Interviewer: What surface does this minibinder cover on its target, the Myxococcota transcription elongation factor GreAB?

The target sequence is: MTQAKLDKEALKQALVGLLSAERDTVREAQRATSEGVTHEDNRQESDKDMRSTEASYLARGQAARAQALEEDVNKVRAMALRKFREDSPIGISAVVELVVDGAQERLVWLAPAGGGSELEQAGQLIHVVTPPSPLGRLLLGAHVGDLFDLETPGKSEEIEIRAVQ

The starting binder is: MSEKVKKEIKKLIEKLEKLIEKKSDAEAYYQAVNGLVDYLLSYGEIDDEKLKKREIEIIKKLIERFKDNPNPIAKFILKQLEKELRYLEIY

The two are predicted to dock like this:
């Protein structure tokens, strides 16, 4: 089945929005952590070892995650949107229609960040894929009509590249 | 990825393995797990296949640990882990 033509600018803004919301959630938790550290009268003796040992990981982890998400947002914002012909090698910004095990259709978008994110447009679920992921490594540089196996724990899926836009 | 970064990722996984065994419902427990998960996820791509498999294993254990857990921190952790698992295994 041919896929509906997708609006890549709208996909880009949706992914930026999703990643920005994740970043903002981490930043808000980080502010709450910073405020909570200054209130010692909330400490309980039974939790002392866990709080004193792991408190440094909470603040540092939140900061590291927020920074990583900010970098991801910047990568997606900066992504140039290209059109792809069936004879063009697949690259960043391609929307690719896959057929899995000869039956199930799957729609993926090759982006510089946000792997594992799920977007929706025109009633279609779109999986965000990045070049370093198992599927992304196979798609980058591939062509419509290519067939390959994707190996994951406990299964192997046959992937056909049906279309690109 | 440097050997120094790989060593740090291993340490984060080991700490998470220990925390899973505690099976606590204390607020401090959820905060500790959240911090270690945030740190682990901040590293992004892992190009060492043995370390990647070990990361996938701990993520699956954490997903099972927090499945159906009503705590808001646990729900946030679960959502982020499910996204990361999709990336690590396929996307």
């Amino acid at each position: 089945m041919t896929q509906a033509k997708l609006d890549k600018e709208a996909l880009k803004q949706a992914l930026v929005g999703l990643l920005s919301a994740e970043r903002d959630t981490v930043r808000e938790a980080q502010r709450a952590t910073s405020e909570g550290v200054t209130h010692e009268d909330n400490r309980q003796e039974s939790d002392k070892d866990m709080r004193s040992t792991e408190a440094s990981y909470l603040a540092r982890g939140q900061a590291a995650r927020a920074q990583a998400l900010e970098e991801d947002v910047n990568k997606v914002r900066a992504m140039a949107l290209r059109k792809f012909r069936e004879d063009s090698p697949i690259g960043i910004s391609a929307v690719v229609e896959l057929v899995v095990d000869g039956a199930q259709e799957r729609l993926v978008w090759l982006a510089p960040a946000g792997g594992g994110s799920e977007l929706e447009q025109a009633g279609q679920l779109i999986h965000v894929v990045t070049p370093p992921s198992p599927l992304g490594r196979l798609l980058l540089g591939a062509h419509v009509g290519d067939l390959f196996d994707l190996e994951t724990p406990g299964k192997s899926e046959e992937i056909e590249i049906r279309a690109v836009q | 990825m440097s050997e120094k970064v790989k060593k740090e990722i291993k340490k984060l996984i080991e700490k998470l393995e220990k925390l899973i065994e505690k099976k606590s419902d204390a607020e401090a427990y959820y905060q500790a797990v959240n911090g270690l998960v945030d740190y682990l996820l901040s590293y992004g791509e892992i190009d060492d296949e043995k370390l990647k498999k070990r990361e996938i294993e701990i993520i699956k254990k954490l997903i099972e640990r927090f499945k159906d857990n009503p705590n808001p921190i646990a729900k946030f952790i679960l959502k982020q882990l499910e996204k990361e698992l999709r990336y690590l295994e396929i996307y």

Designer: It covers two neighboring patches. Binder helices 1 and 2 lie along a target helix bearing Y57, G61 and R65. Helix 4 and the binder's tail reach the strands and loops around target E118 and T130. All structures and outcomes here are computed, with no affinity measurements behind them.

Interviewer: Each round is compared with the reference, the best design so far. What does K15F/L41F/R86Y do?

Designer: Predicted affinity falls sharply. In the reference, binder K15 and L41 rest against target Y57 and R65, while binder R86 forms a salt bridge with E118 and a hydrogen bond to the G116 backbone. Tyrosine cannot supply that charge, but the variant has no reliable placement, and any of the three mutations could be responsible.

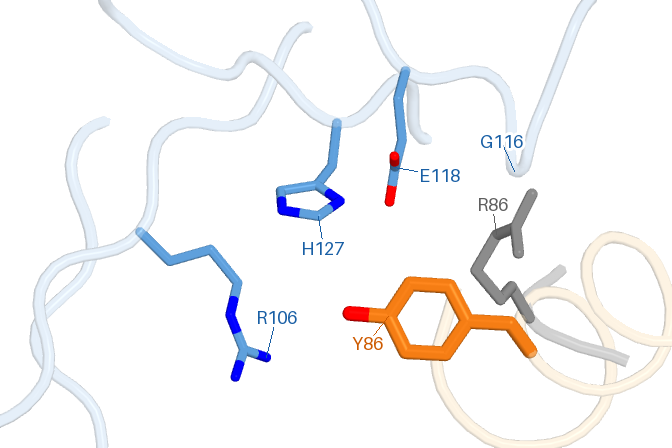
R86Y near target G116 and E118, with the old side chain gray, the new one orange and target residues blue. Only one of the repeated predictions is pictured each time, with dashes for its possible hydrogen bonds; only those that persist from model to model count as bonds in the text.

Interviewer: And E8K/I90L/Y91R?

Designer: It is predicted to bind far more weakly. Binder E8 only grazes the target, but I90 and Y91 make backbone hydrogen bonds along target T130 to L135, and the Y91 ring nestles among R106, V108, H127, V129 and L135. Arginine may suit this partly greasy, already positive site poorly, though the variant's position is uncertain.

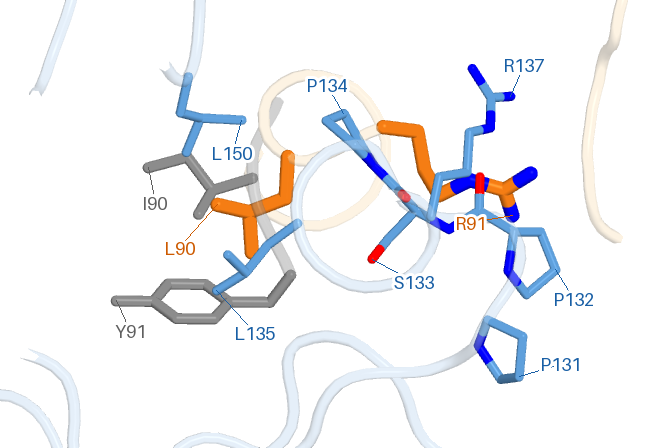
Y91R and I90L laid onto the reference pose, near target S133, P134 and L135.

Interviewer: How does N34L/K83Q fare?

Designer: It comes out far behind in the prediction. Binder position 34 has little contact before or after. On helix 4, glutamine trades K83's salt bridge with target E22 for a hydrogen bond to S117, and binder Y91 loses touch with V108. The missing charge pair is a plausible cause.

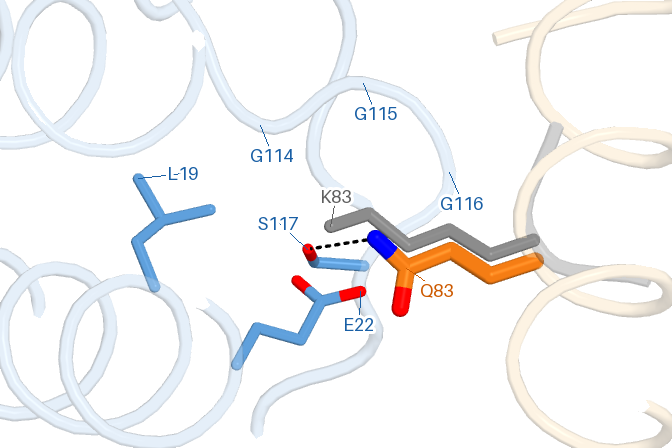
K83Q beside target E22, G116 and S117.

Interviewer: What about K83F/E89N?

Designer: This pair is expected to reduce affinity greatly. Phenylalanine cannot pair with target E22, and E89N shortens a side chain that lay against target P153. With no dependable model of the complex, the new contacts are unknown.

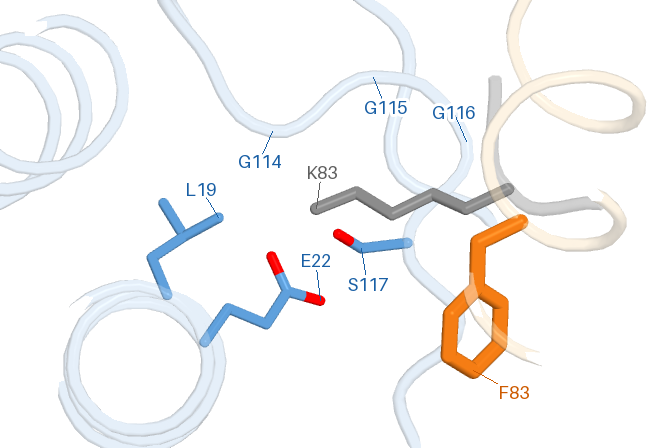
K83F laid onto the reference pose, near target E22 and G116.

Interviewer: What happens with Y29I/R86K?

Designer: Predicted affinity drops steeply, and the binder cannot be placed with confidence. Its Y29 had no stable target contact. Lysine keeps the charge at 86 but may not span target E118 and G116 as arginine's broad tip does. Y29I could also disturb the binder's own fold.

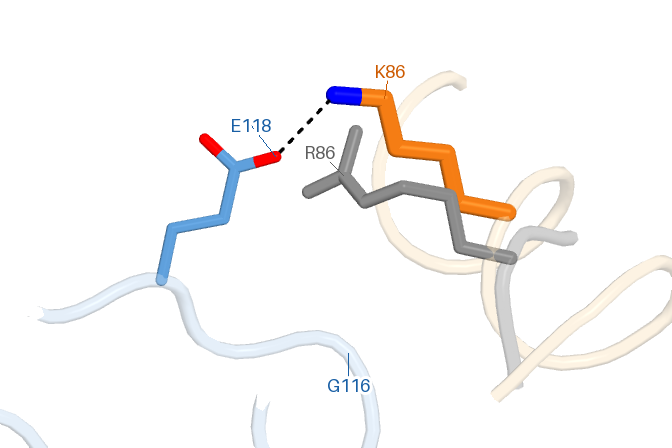
R86K with target G116 and E118.

Interviewer: And L41V/R86H?

Designer: Much weaker binding is predicted, again without a trustworthy pose. Valine has less reach toward target R65, and histidine is short and mostly neutral, an unlikely partner for target E118. All three R86 replacements point to a preference for arginine, although each came with other mutations.

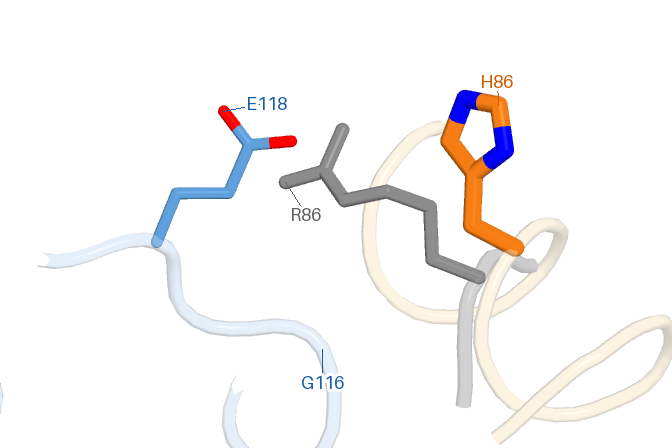
R86H with target G116 and E118.

Interviewer: What does L12V/D38T/F76D bring?

Designer: Predicted affinity falls. Binder V12 still meets target Y57, but T38 on helix 2 keeps only G61, giving up Q62 and R65. D76 loses phenylalanine's contact with target T25. Binder L41 and Q80 also let go of R65, so a looser hold on that arginine may explain the decline.

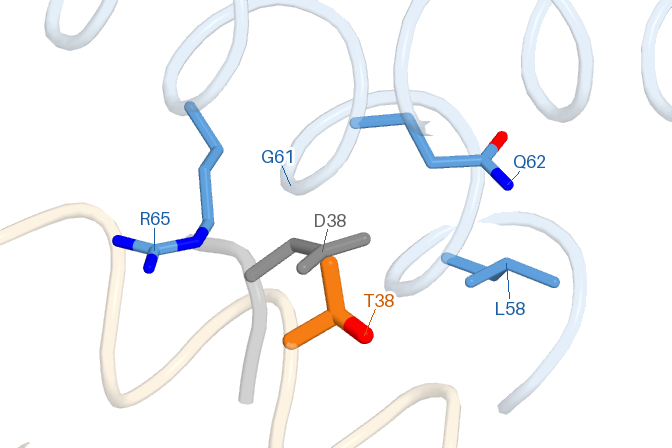
D38T facing target G61, Q62 and R65.

Interviewer: How about K15L/I46P/Y87E?

Designer: It is predicted to bind more tightly and becomes the reference, with all three mutations carried forward. On helix 1, L15 touches target T53 and E54 as well as Y57, and binder L19 gains E54. E87 stays against target G115 and exchanges packing on S133 for a hydrogen bond to T130. Loop position 46 remains off the interface, while neighboring E45 loses its packing against target P132. Leucine's nonpolar surface and the new hydrogen bond could both help.

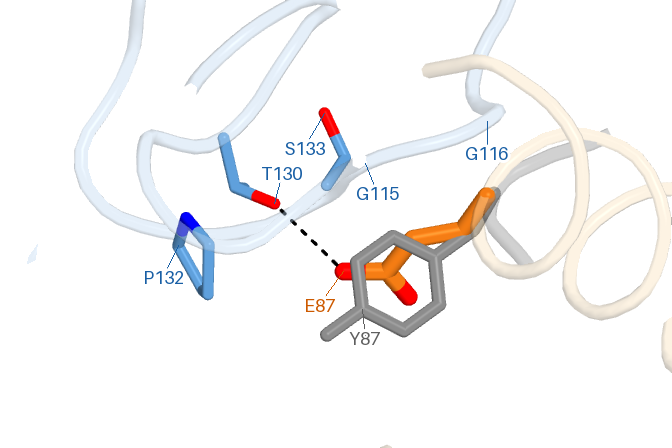
Y87E among target G115, T130 and S133.

Interviewer: What comes of Q31W/Y39S/E89Y?

Designer: It lands far behind in the prediction, and the binder shifts. Its Q31 lay against target L58, whereas W31 meets E28, A29 and A32. S39 keeps target G61 but loses Y57 and A64, while Y89 settles against P153. The bulky tryptophan may displace helix 2, though its effect is not isolated.

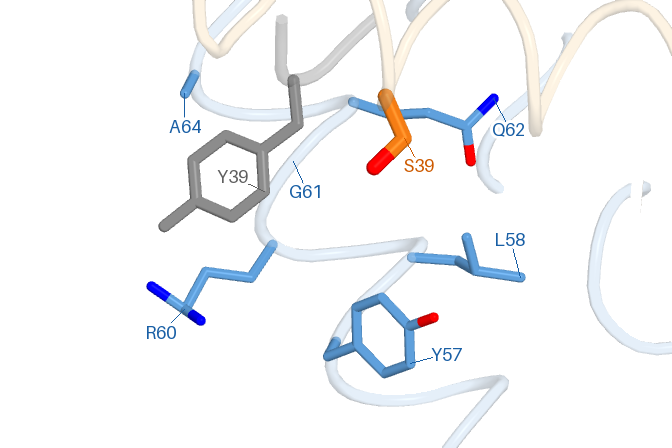
Y39S opposite target Y57, G61 and A64.

Interviewer: And Y39T/E45S?

Designer: Predicted affinity is essentially unchanged, so the reference stays. T39 also keeps only target G61, and S45 gives up a marginal loop contact. The ring at binder position 39 thus appears dispensable here, despite its broad packing, and its loss alone is a poor explanation for the previous round.

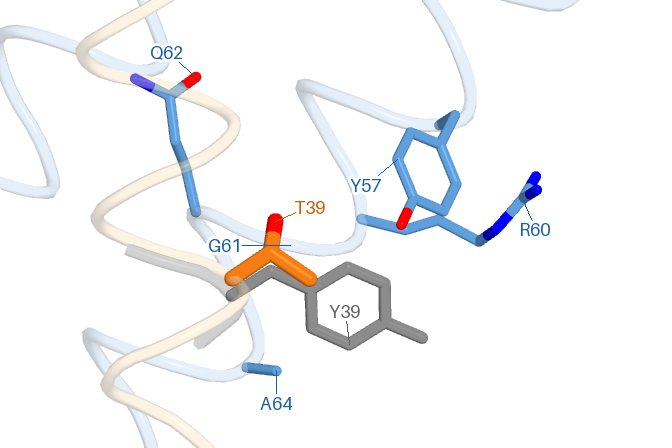
Y39T opposite target Y57, G61 and A64.

Interviewer: Where does D38T/Y39S/E87Y land?

Designer: It is expected to reduce affinity substantially. T38 loses target G61, S39 swaps its packing for a hydrogen bond to the Y57 backbone, and Y87 regains S133 at the cost of the T130 hydrogen bond. Binder helix 1 sheds contacts too, so several losses may add up.

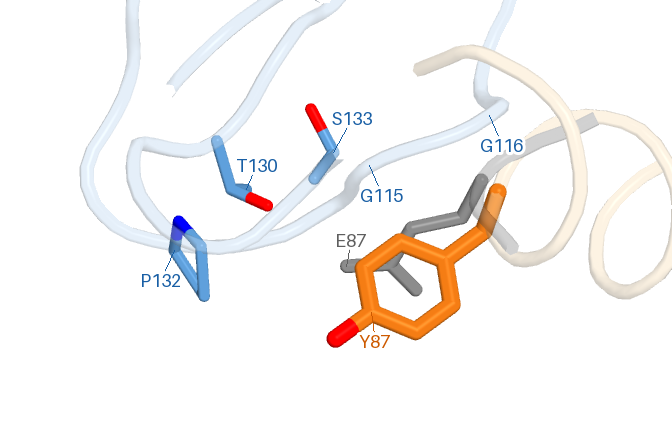
E87Y among target G115, T130 and S133.

Interviewer: What does D38L/F76N do?

Designer: Predicted affinity rises, and this becomes the reference. L38 touches target G61, Q62 and R65, as aspartate did, and binder L41 adds a backbone hydrogen bond to R65. Leucine plausibly covers the exposed glycine and the nonpolar stems of its neighbors better. N76 loses target T25 and V26, suggesting that those contacts are not essential.

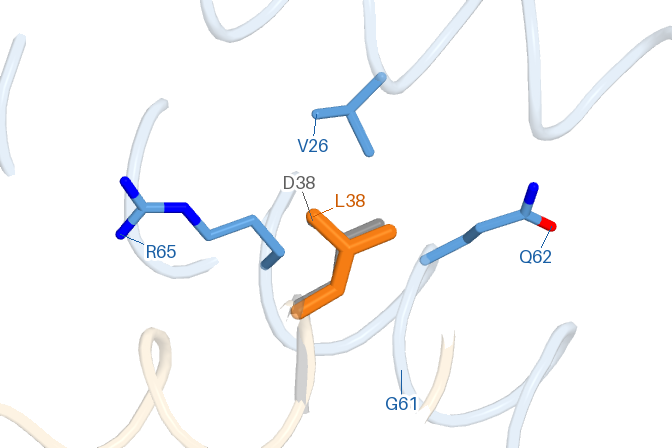
D38L facing target G61, Q62 and R65.

Interviewer: How does L38T/L51I fare?

Designer: It is predicted to bind much more weakly. T38 has no lasting contact, the pose moves, and binder helix 1 loses packing against target Y57 and M50. Position 51 on helix 3 stays off the interface. Short, beta-branched threonine may fit helix 2 poorly, though an indirect effect of L51I remains possible.

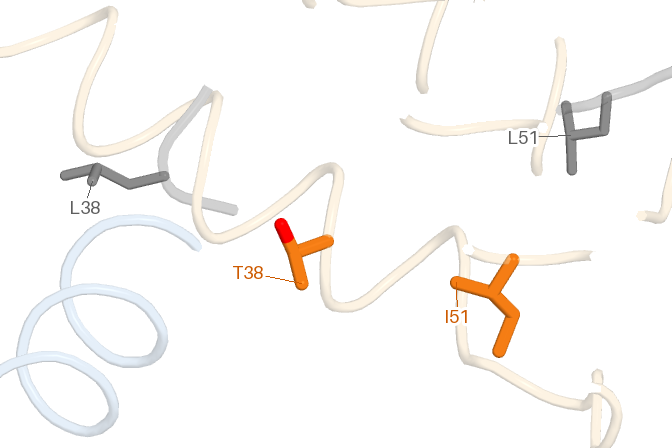
L38T and L51I, with the old binder laid onto the new pose and no target residue near enough to draw.

Interviewer: What about A28S/Y43F?

Designer: The prediction is about level, and neither mutation is kept. Binder position 28 just brushes target M50 either way, and 43 has no stable contact. Binder L19 and K22 lose M50 at no apparent cost.

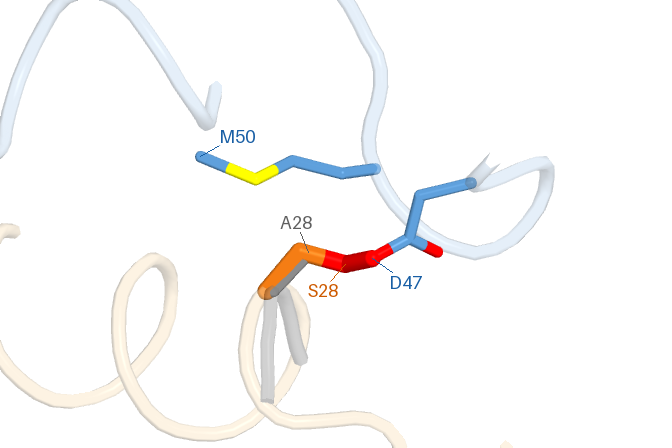
A28S near target D47 and M50.

Interviewer: And K11V/L38E/K83Y?

Designer: Predicted affinity falls a long way, with no reliable pose. Valine cannot make binder K11's hydrogen bond to target Y57, glutamate puts charge where leucine covered G61, and tyrosine cannot form the salt bridge to E22. Their shares cannot be separated.

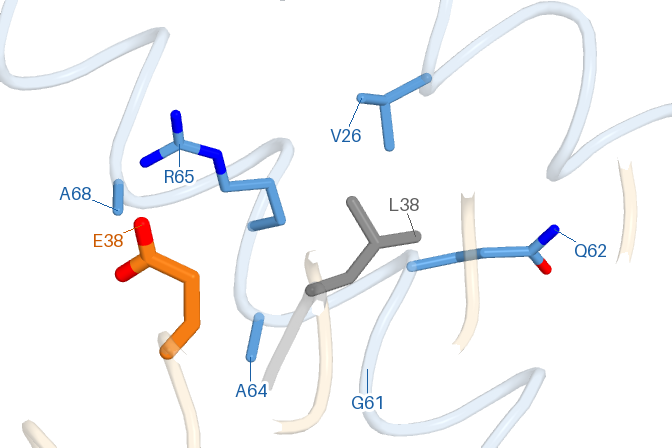
L38E laid onto the reference pose, near target G61, Q62 and R65.

Interviewer: Which design is best overall?

Designer: The one carrying K15L/D38L/I46P/F76N/Y87E. It is predicted to bind more tightly than the start, with a confidently modelled interface.

Its sequence is: MSEKVKKEIKKLIELLEKLIEKKSDAEAYYQAVNGLVLYLLSYGEPDDEKLKKREIEIIKKLIERFKDNPNPIAKNILKQLEKELRELEIY

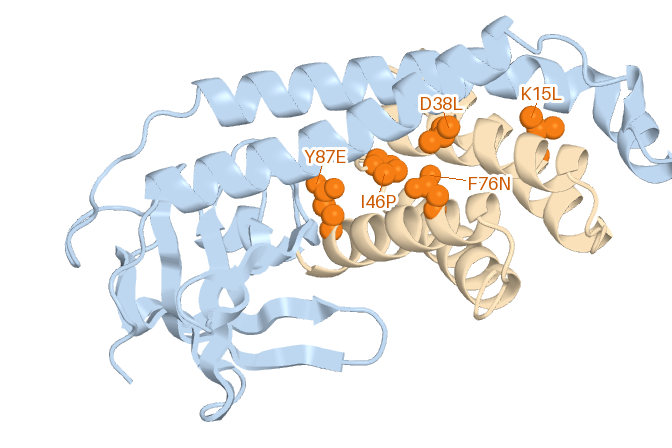
The final complex, with the target pale blue, the binder pale orange and side chains that differ from the start as orange spheres.

Interviewer: So what does this target want from a binder?

Designer: Along the target helix, the predictions favor leucines at binder position 15 against Y57, at 38 over G61 and at 41 beside R65. On the other patch, they favor binder K83 and R86 paired with target E22 and E118, glutamate at 87 bonding to T130, and an I90 and Y91 tail combining backbone hydrogen bonds with nonpolar packing. Aromatic rings at 39 and 76 seem optional.

They disfavor threonine at 38, serine at 39, and replacing K83, R86 or the tail, even with similar residues where those were tried. Because mutations always came in groups, each of these preferences remains an inference.